A tyrosine flanked by arginines marks one side of the binding site on IS110 family transposase ISBth13, from Bacillota. Beside it runs a long, mostly hydrophobic helical surface, which an 85-residue minibinder covers. All structures and binding outcomes here are computational predictions, and none comes from an assay.

Target: MSSVYALLEEFPGAKQIAESNLTRLKFLLAGASKGRYGRDVAVAIRDAARASIGSIMPAKSLELRHTIRLIRELDAEIADIESSIRSVMEELRSPITTIPGMGLRMGAMILAEVGDFSRFDSPDKVLAYAGLSPSIYQSGQLNNGYAHMEKRGSRYLRFAIYNAAKYVCIWDPTFAAYLAKKRAEGKHYNVALSHAAKKLVRLIYAMEKSRLPYRPVTAT

Starting binder: NNIDPNGMSKEEQISNLLPEMAALLHIRAIAYAILEGSSEKVRLLLAMGERTEKDPDLKRAFEFHLVGTNGNLDKVIDFVKAHSQ

Backbone model:
Amino acid sequence: MSSVYALLEEFPGAKQIAESNLTRLKFLLAGASKGRYGRDVAVAIRDAARASIGSIMPAKSLELRHTIRLIRELDAEIADIESSIRSVMEELRSPITTIPGMGLRMGAMILAEVGDFSRFDSPDKVLAYAGLSPSIYQSGQLNNGYAHMEKRGSRYLRFAIYNAAKYVCIWDPTFAAYLAKKRAEGKHYNVALSHAAKKLVRLIYAMEKSRLPYRPVTAT
Amino acid sequence: NNIDPNGMSKEEQISNLLPEMAALLHIRAIAYAILEGSSEKVRLLLAMGERTEKDPDLKRAFEFHLVGTNGNLDKVIDFVKAHSQ
């Protein structure tokens, strides 16, 4: 289904849309300048719209304005949902968002897939649930070659953990040192990252049980 | 702390919000493909929408990719191409 397709069909009359959209576009651009990530996109779209307005082709300019307005409305709705996720995450009081490099979205995805960590007897059970056990990860994934043969639930959690691990290894000195140690042992990056990902799961499990913020430790 | 307005845990509330965000990011990626003037990218993104309606595992994988990449058009198109038949 195409929700954009349906929305585009709902805009009547090029002239009326052009006249009504100018004030709305200015408002959407002003609103979108609040977020750093949304600001860069907003500036790029504004510049594209200004280049289009300079055209002698009014119908193309109108189509561009409609698309920019749609993007602005989508950005506002996405921001509202992210604000809702942030509120739920704050009420949950999960300490994992205090890990350097753990973003709101990655933390939210991990918690949504795992649920209550207390239902797992050990961090090894969480690793198995995510498909990060050493035997499954090293032999099953490589030997089978068929990604669609795996349960998508464990793959989704693995995706979130791997992406979080990449950034945690960049921003947290303890994880950075751990990754470097595995690389110095001769391991390829993807293997070293898998070890860091497993270490991250063990940390998350411990933090969810203790409810204490992250305290980096020296790499030893 | 398990105060749930509809009998849902906080983790379930997040799990319901993530697909909504992904859907909006999918539409925004289509809108960016339109701005770019790329009919190929628009077709690929629309076709992925139809495929994900038929394949719940693919749908969930695509949702996580959309959320995780903030719907970045190039990364989303790379995902769609990697899952093309």

The binder's first helix follows the target from L64 to G115, while its third helix crosses target R105, M109 and Y156. Each mutant is built on and compared with the parent, the best design up to that point.

## Mutant 1

G68->F + N70->D scores level with the parent and is not kept. At the end of the third helix, the phenylalanine reaches target M106, N163 and Y167. In the following loop, aspartate turns a hydrogen bond with target R105 into a salt bridge. The added contacts bring no net gain.

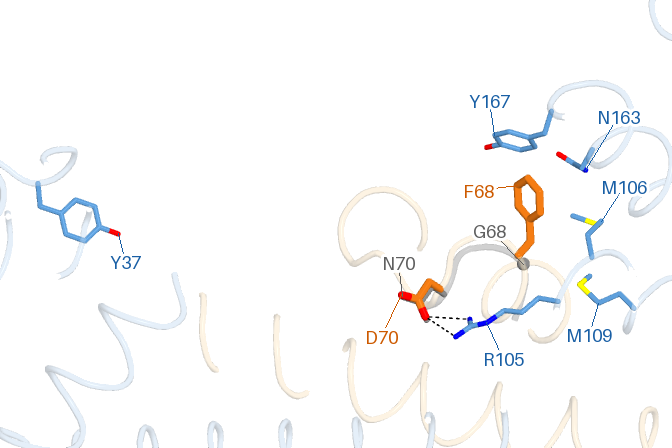
G68->F + N70->D near target R105, M106, N163 and Y167, with old side chains gray, new ones orange and target residues blue. The close-ups each come from a single predicted structure, whose polar contacts are dashed; the discussion ignores those that don't recur across predictions.

## Mutant 2

Q13->Y + L18->Q scores below the parent. These first-helix positions still touch target V88 and M109, respectively, but the binder shifts. A polar amide may suit the greasy surface around M109 less than leucine does, though the tyrosine could also contribute.

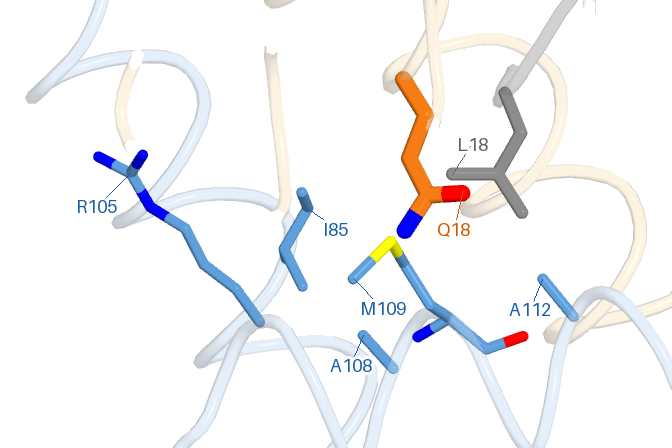
L18->Q beside target I85, A108 and M109.

## Mutant 3

I30->Q + L46->Y leaves the score about where it was. Neither position, in the first and second helices respectively, holds a steady target contact before or after. The pose moves, and the parent stays.

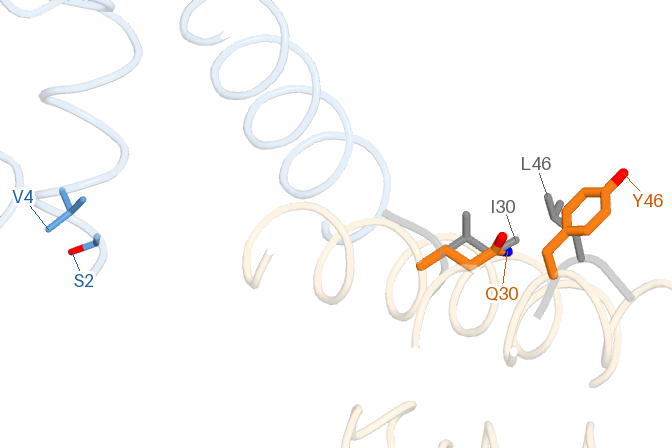
I30->Q + L46->Y with target S2 and V4.

## Mutant 4

With E53->Y + N70->W, the binder is far less likely to bind, by the model. Second-helix position 53 stays clear of the target, while tryptophan gives up the asparagine's hydrogen bond to target R105. The pose shifts, and binder F64 leaves target E113 and F159. Since aspartate was tolerated at 70, this loop may need a small polar partner for the arginine.

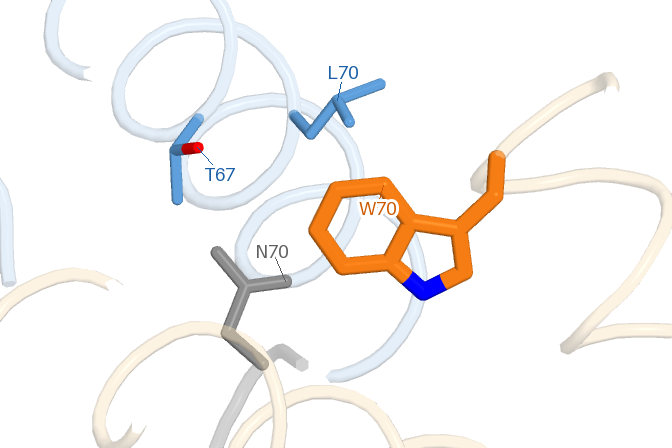
N70->W with target T67 and L70, the old binder overlaid on the new pose.

## Mutant 5

E11->Y + L25->I scores above the parent and replaces it. Early in the first helix, tyrosine keeps the glutamate's contacts with target L92, L111 and G115 and adds D116. A ring plausibly covers those leucines better than a carboxylate, especially near an acidic residue. Isoleucine meets target I78 as leucine did, and neither change is tested alone.

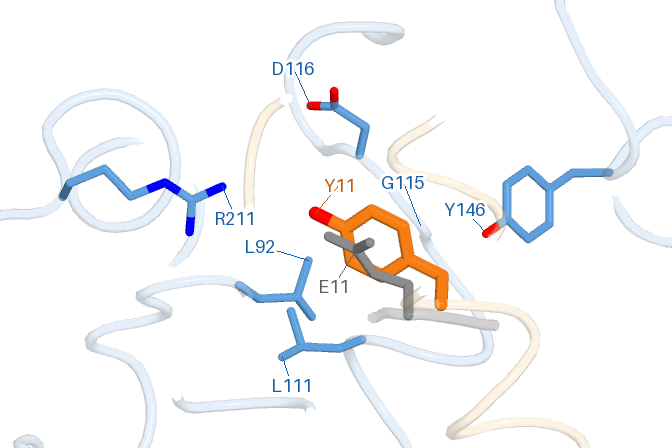
E11->Y among target L92, L111, G115 and D116.

## Mutant 6

A61->S + F64->Q makes binding more likely, by the model, and becomes the parent. In the third helix, serine only grazes target Y156, where alanine rested. Glutamine loses the phenylalanine's contact with target E113, keeps M109, Y156 and F159, and hydrogen-bonds to the Y156 backbone. An amide may suit this partly polar patch, although the credit belongs to the pair.

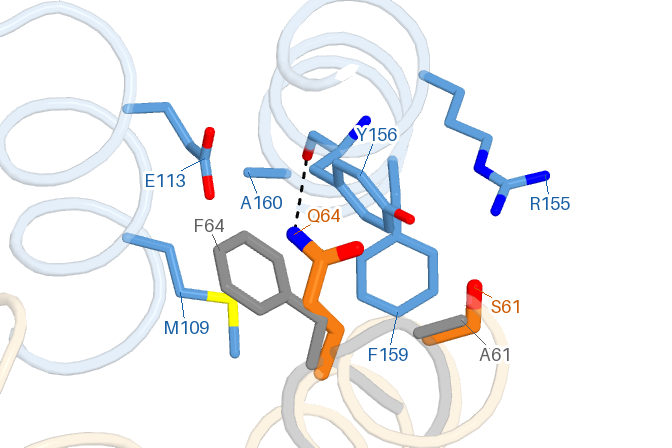
A61->S + F64->Q near target M109, E113, Y156 and F159.

## Mutant 7

R60->F + V67->A falls below the parent. Phenylalanine lies against target E113 and Y156 but cannot form the arginine's salt bridge to E113. Alanine scarcely reaches target R105 and M109, which valine covered. The binder moves and its Q64 leaves target Y156, so the third helix seems to lose both charge pairing and packing.

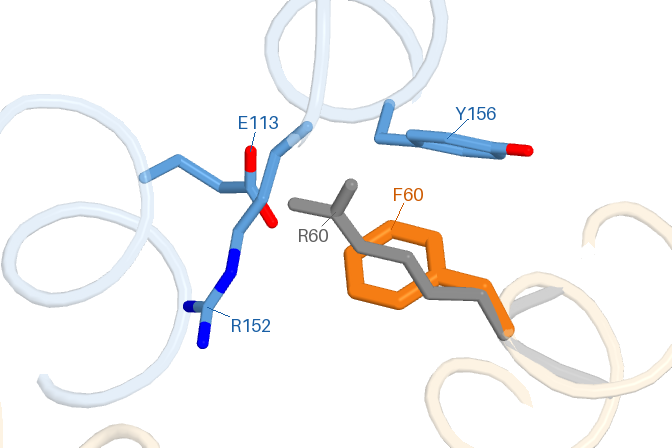
R60->F near target E113 and Y156, with the old binder superimposed on the new pose.

## Mutant 8

The model rates I14->V + L24->D less likely to bind than the parent. Valine retains target V88 and A108 and adds A112. Midway along the first helix, aspartate gains a hydrogen bond to target Y37 in a shifted pose, but sits against hydrophobic L74 and I78 and close to acidic E77. Burial of the charge and repulsion are plausible costs.

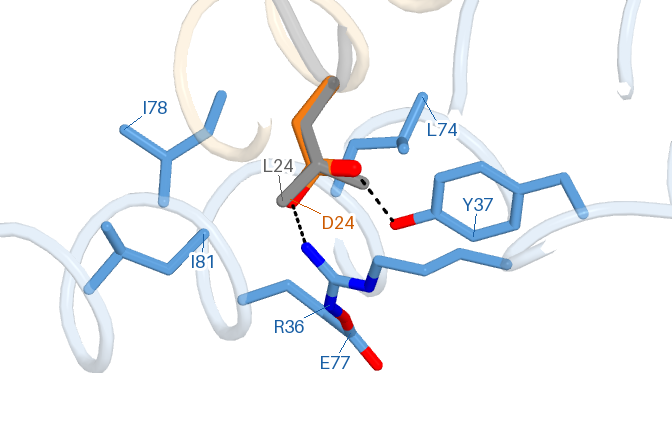
L24->D among target Y37, L74, E77 and I78, the old binder overlaid on the new pose.

## Mutant 9

I34->V + D57->E scores about the same as the parent, which is retained. Valine still meets target T67. In the third helix, the longer glutamate keeps the salt bridge to target R155 but loses the hydrogen bonds to Y156 as the pose shifts. Those bonds appear dispensable here.

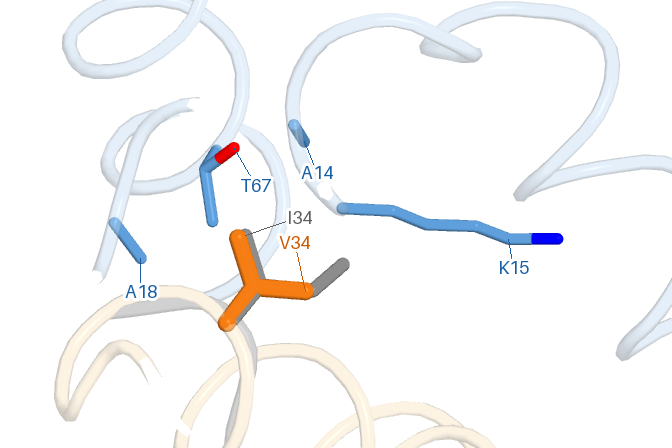
I34->V near target T67, with the old binder superimposed on the new pose.

## Mutant 10

For L18->E + I27->V, the score drops below the parent's. Glutamate hydrogen-bonds to the backbone of target M109 but abandons the leucine's packing on I85 and A108. Valine keeps target L74 and adds L28. Both polar replacements at binder position 18 accompany a drop, suggesting that it needs a hydrophobic side chain.

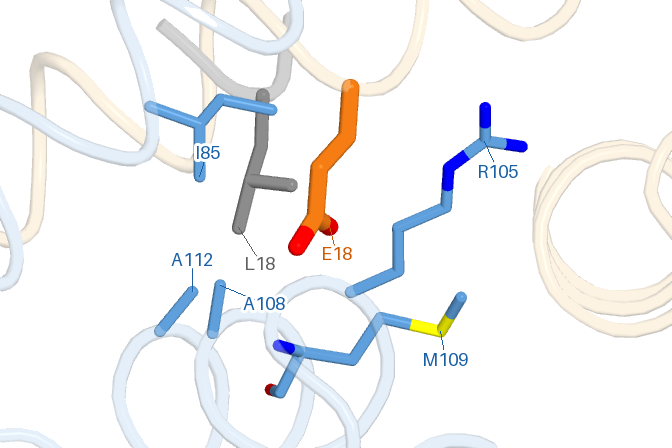
L18->E beside target I85, A108 and M109.

## Mutant 11

P5->S + E20->M makes no clear difference to the score and is set aside. Position 5, in the opening loop, has no lasting target contact either way. Methionine settles on target I81, which glutamate only brushed, but extra packing at this margin yields no evident benefit.

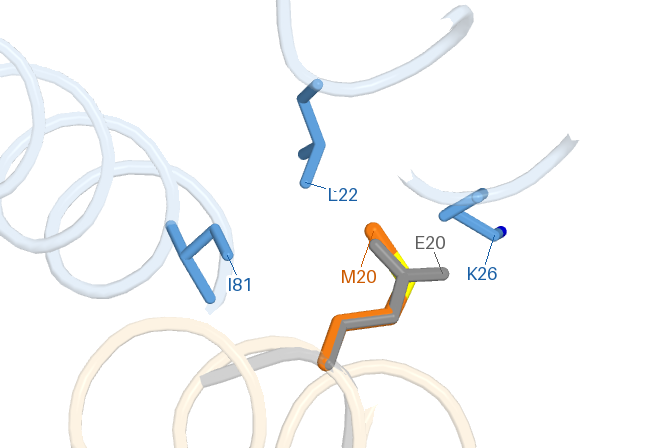
E20->M near target I81, the old binder overlaid on the new pose.

## Mutant 12

By the model, Y11->R + L24->P is less likely to bind than the parent. Arginine hydrogen-bonds to the backbone of target G115 but loses the tyrosine's contacts with L111 and D116. Proline lets go of target L74 and I81, and the binder shifts. Lacking a backbone NH, proline may also distort the first helix.

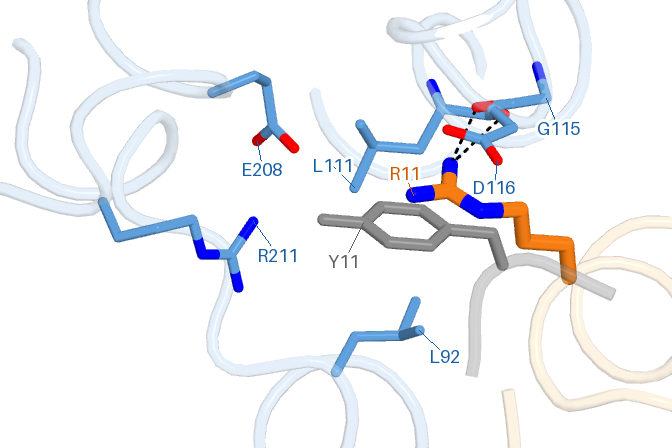
Y11->R among target L92, L111, G115 and D116.

## Mutant 13

L17->A + I34->K roughly ties with the parent and is not carried forward. Alanine keeps target I85 but no longer reaches I81 or S84, and lysine trades target T67 for F11. The contacts do not explain why this loss of first-helix packing costs so little.

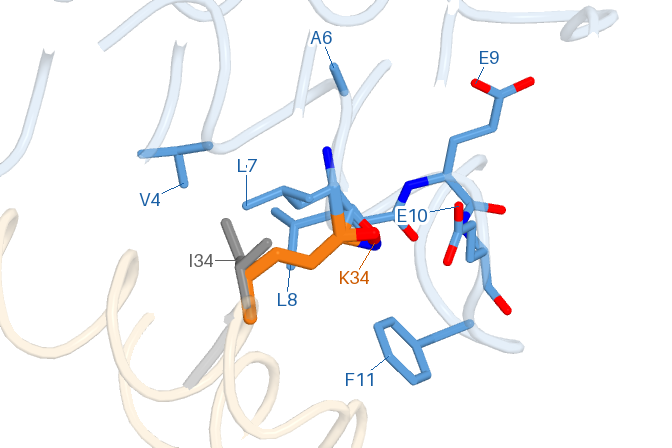
I34->K near target F11, with the old binder superimposed on the new pose.

## Mutant 14

R60->E + Q64->F scores below the parent. Glutamate ends the salt bridge to target E113, and the restored phenylalanine packs on target M109 and Y156 without the backbone hydrogen bond. The pose also moves. Both replacements of binder R60 accompany a drop, consistent with E113 favoring a positive partner, though neither is isolated.

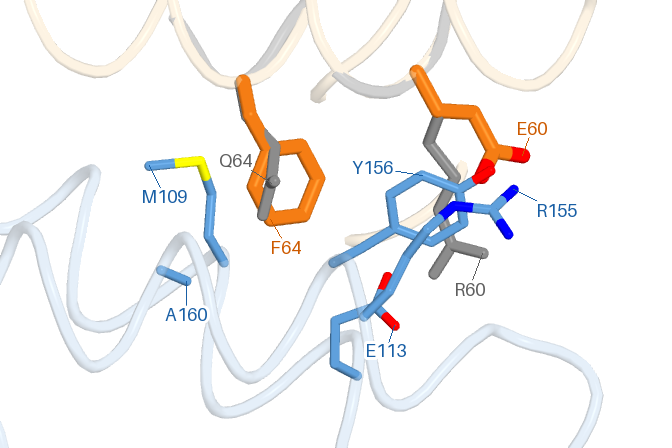
R60->E + Q64->F near target M109, E113 and Y156, the old binder overlaid on the new pose.

## Mutant 15

With I27->V + A31->M, the score holds about steady, so the parent stands. Valine stays on target L74, while methionine adds target L70 to the alanine's contact with I71. This end of the first helix seems to accept extra bulk by shifting, without profiting from it.

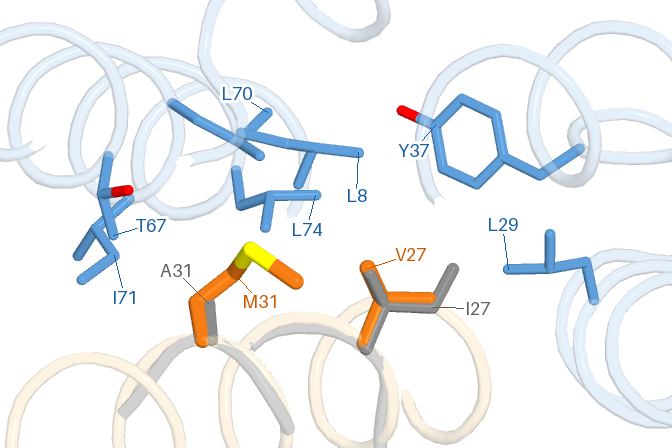
I27->V + A31->M beside target L70, I71 and L74, with the old binder superimposed on the new pose.

## Mutant 16

I27->V + Q64->N is about as likely to bind as the parent, by the model, and is not adopted. Valine again meets target L74, and its recurring tolerance points to L18->E as the likelier cost in mutant 10. In a shifted pose, the shorter asparagine keeps target M109 and F159 but loses Y156. The glutamine's backbone hydrogen bond therefore seems unnecessary, and may not explain mutant 6.

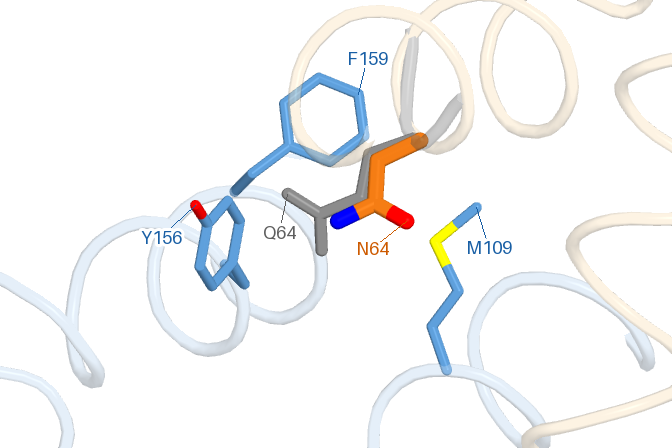
Q64->N near target M109, Y156 and F159, the old binder overlaid on the new pose.

## The final design and what the target favors

The best design is mutant 6, which carries E11->Y + L25->I + A61->S + F64->Q. It scores above the starting binder, and its interface is predicted with confidence.

Final binder: NNIDPNGMSKYEQISNLLPEMAALIHIRAIAYAILEGSSEKVRLLLAMGERTEKDPDLKRSFEQHLVGTNGNLDKVIDFVKAHSQ

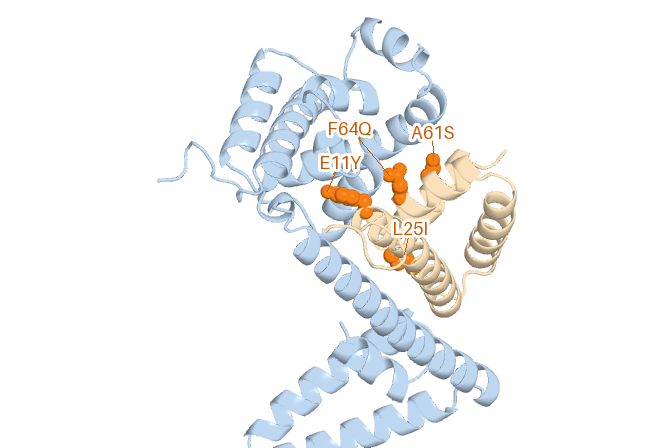
The whole final complex, with the target pale blue, the binder pale orange and side chains that differ from the start as orange spheres.

The predictions favor a first helix with a hydrophobic face: tyrosine at binder position 11 over target L92 and L111, leucine at 18 against target I85, A108 and M109, and leucine at 24 on target L74, I78 and I81. Binder K10 and R28 form salt bridges to target E91 and D75, though neither is varied.

Around the third helix, they favor more polar chemistry: arginine at binder position 60 for target E113, an amide at 64 beside target M109 and F159, and asparagine or aspartate at 70 for target R105. Either acid at binder position 57 pairs with target R155, and valine at 67 covers target M109.

Because changes come in pairs, these preferences remain inferences. The predictions argue against polar residues at binder position 18, an acid or proline at 24, removing the positive charge at 60, and a bulky aromatic at 70. Added packing at 20, 31 or 68 brings no clear predicted gain.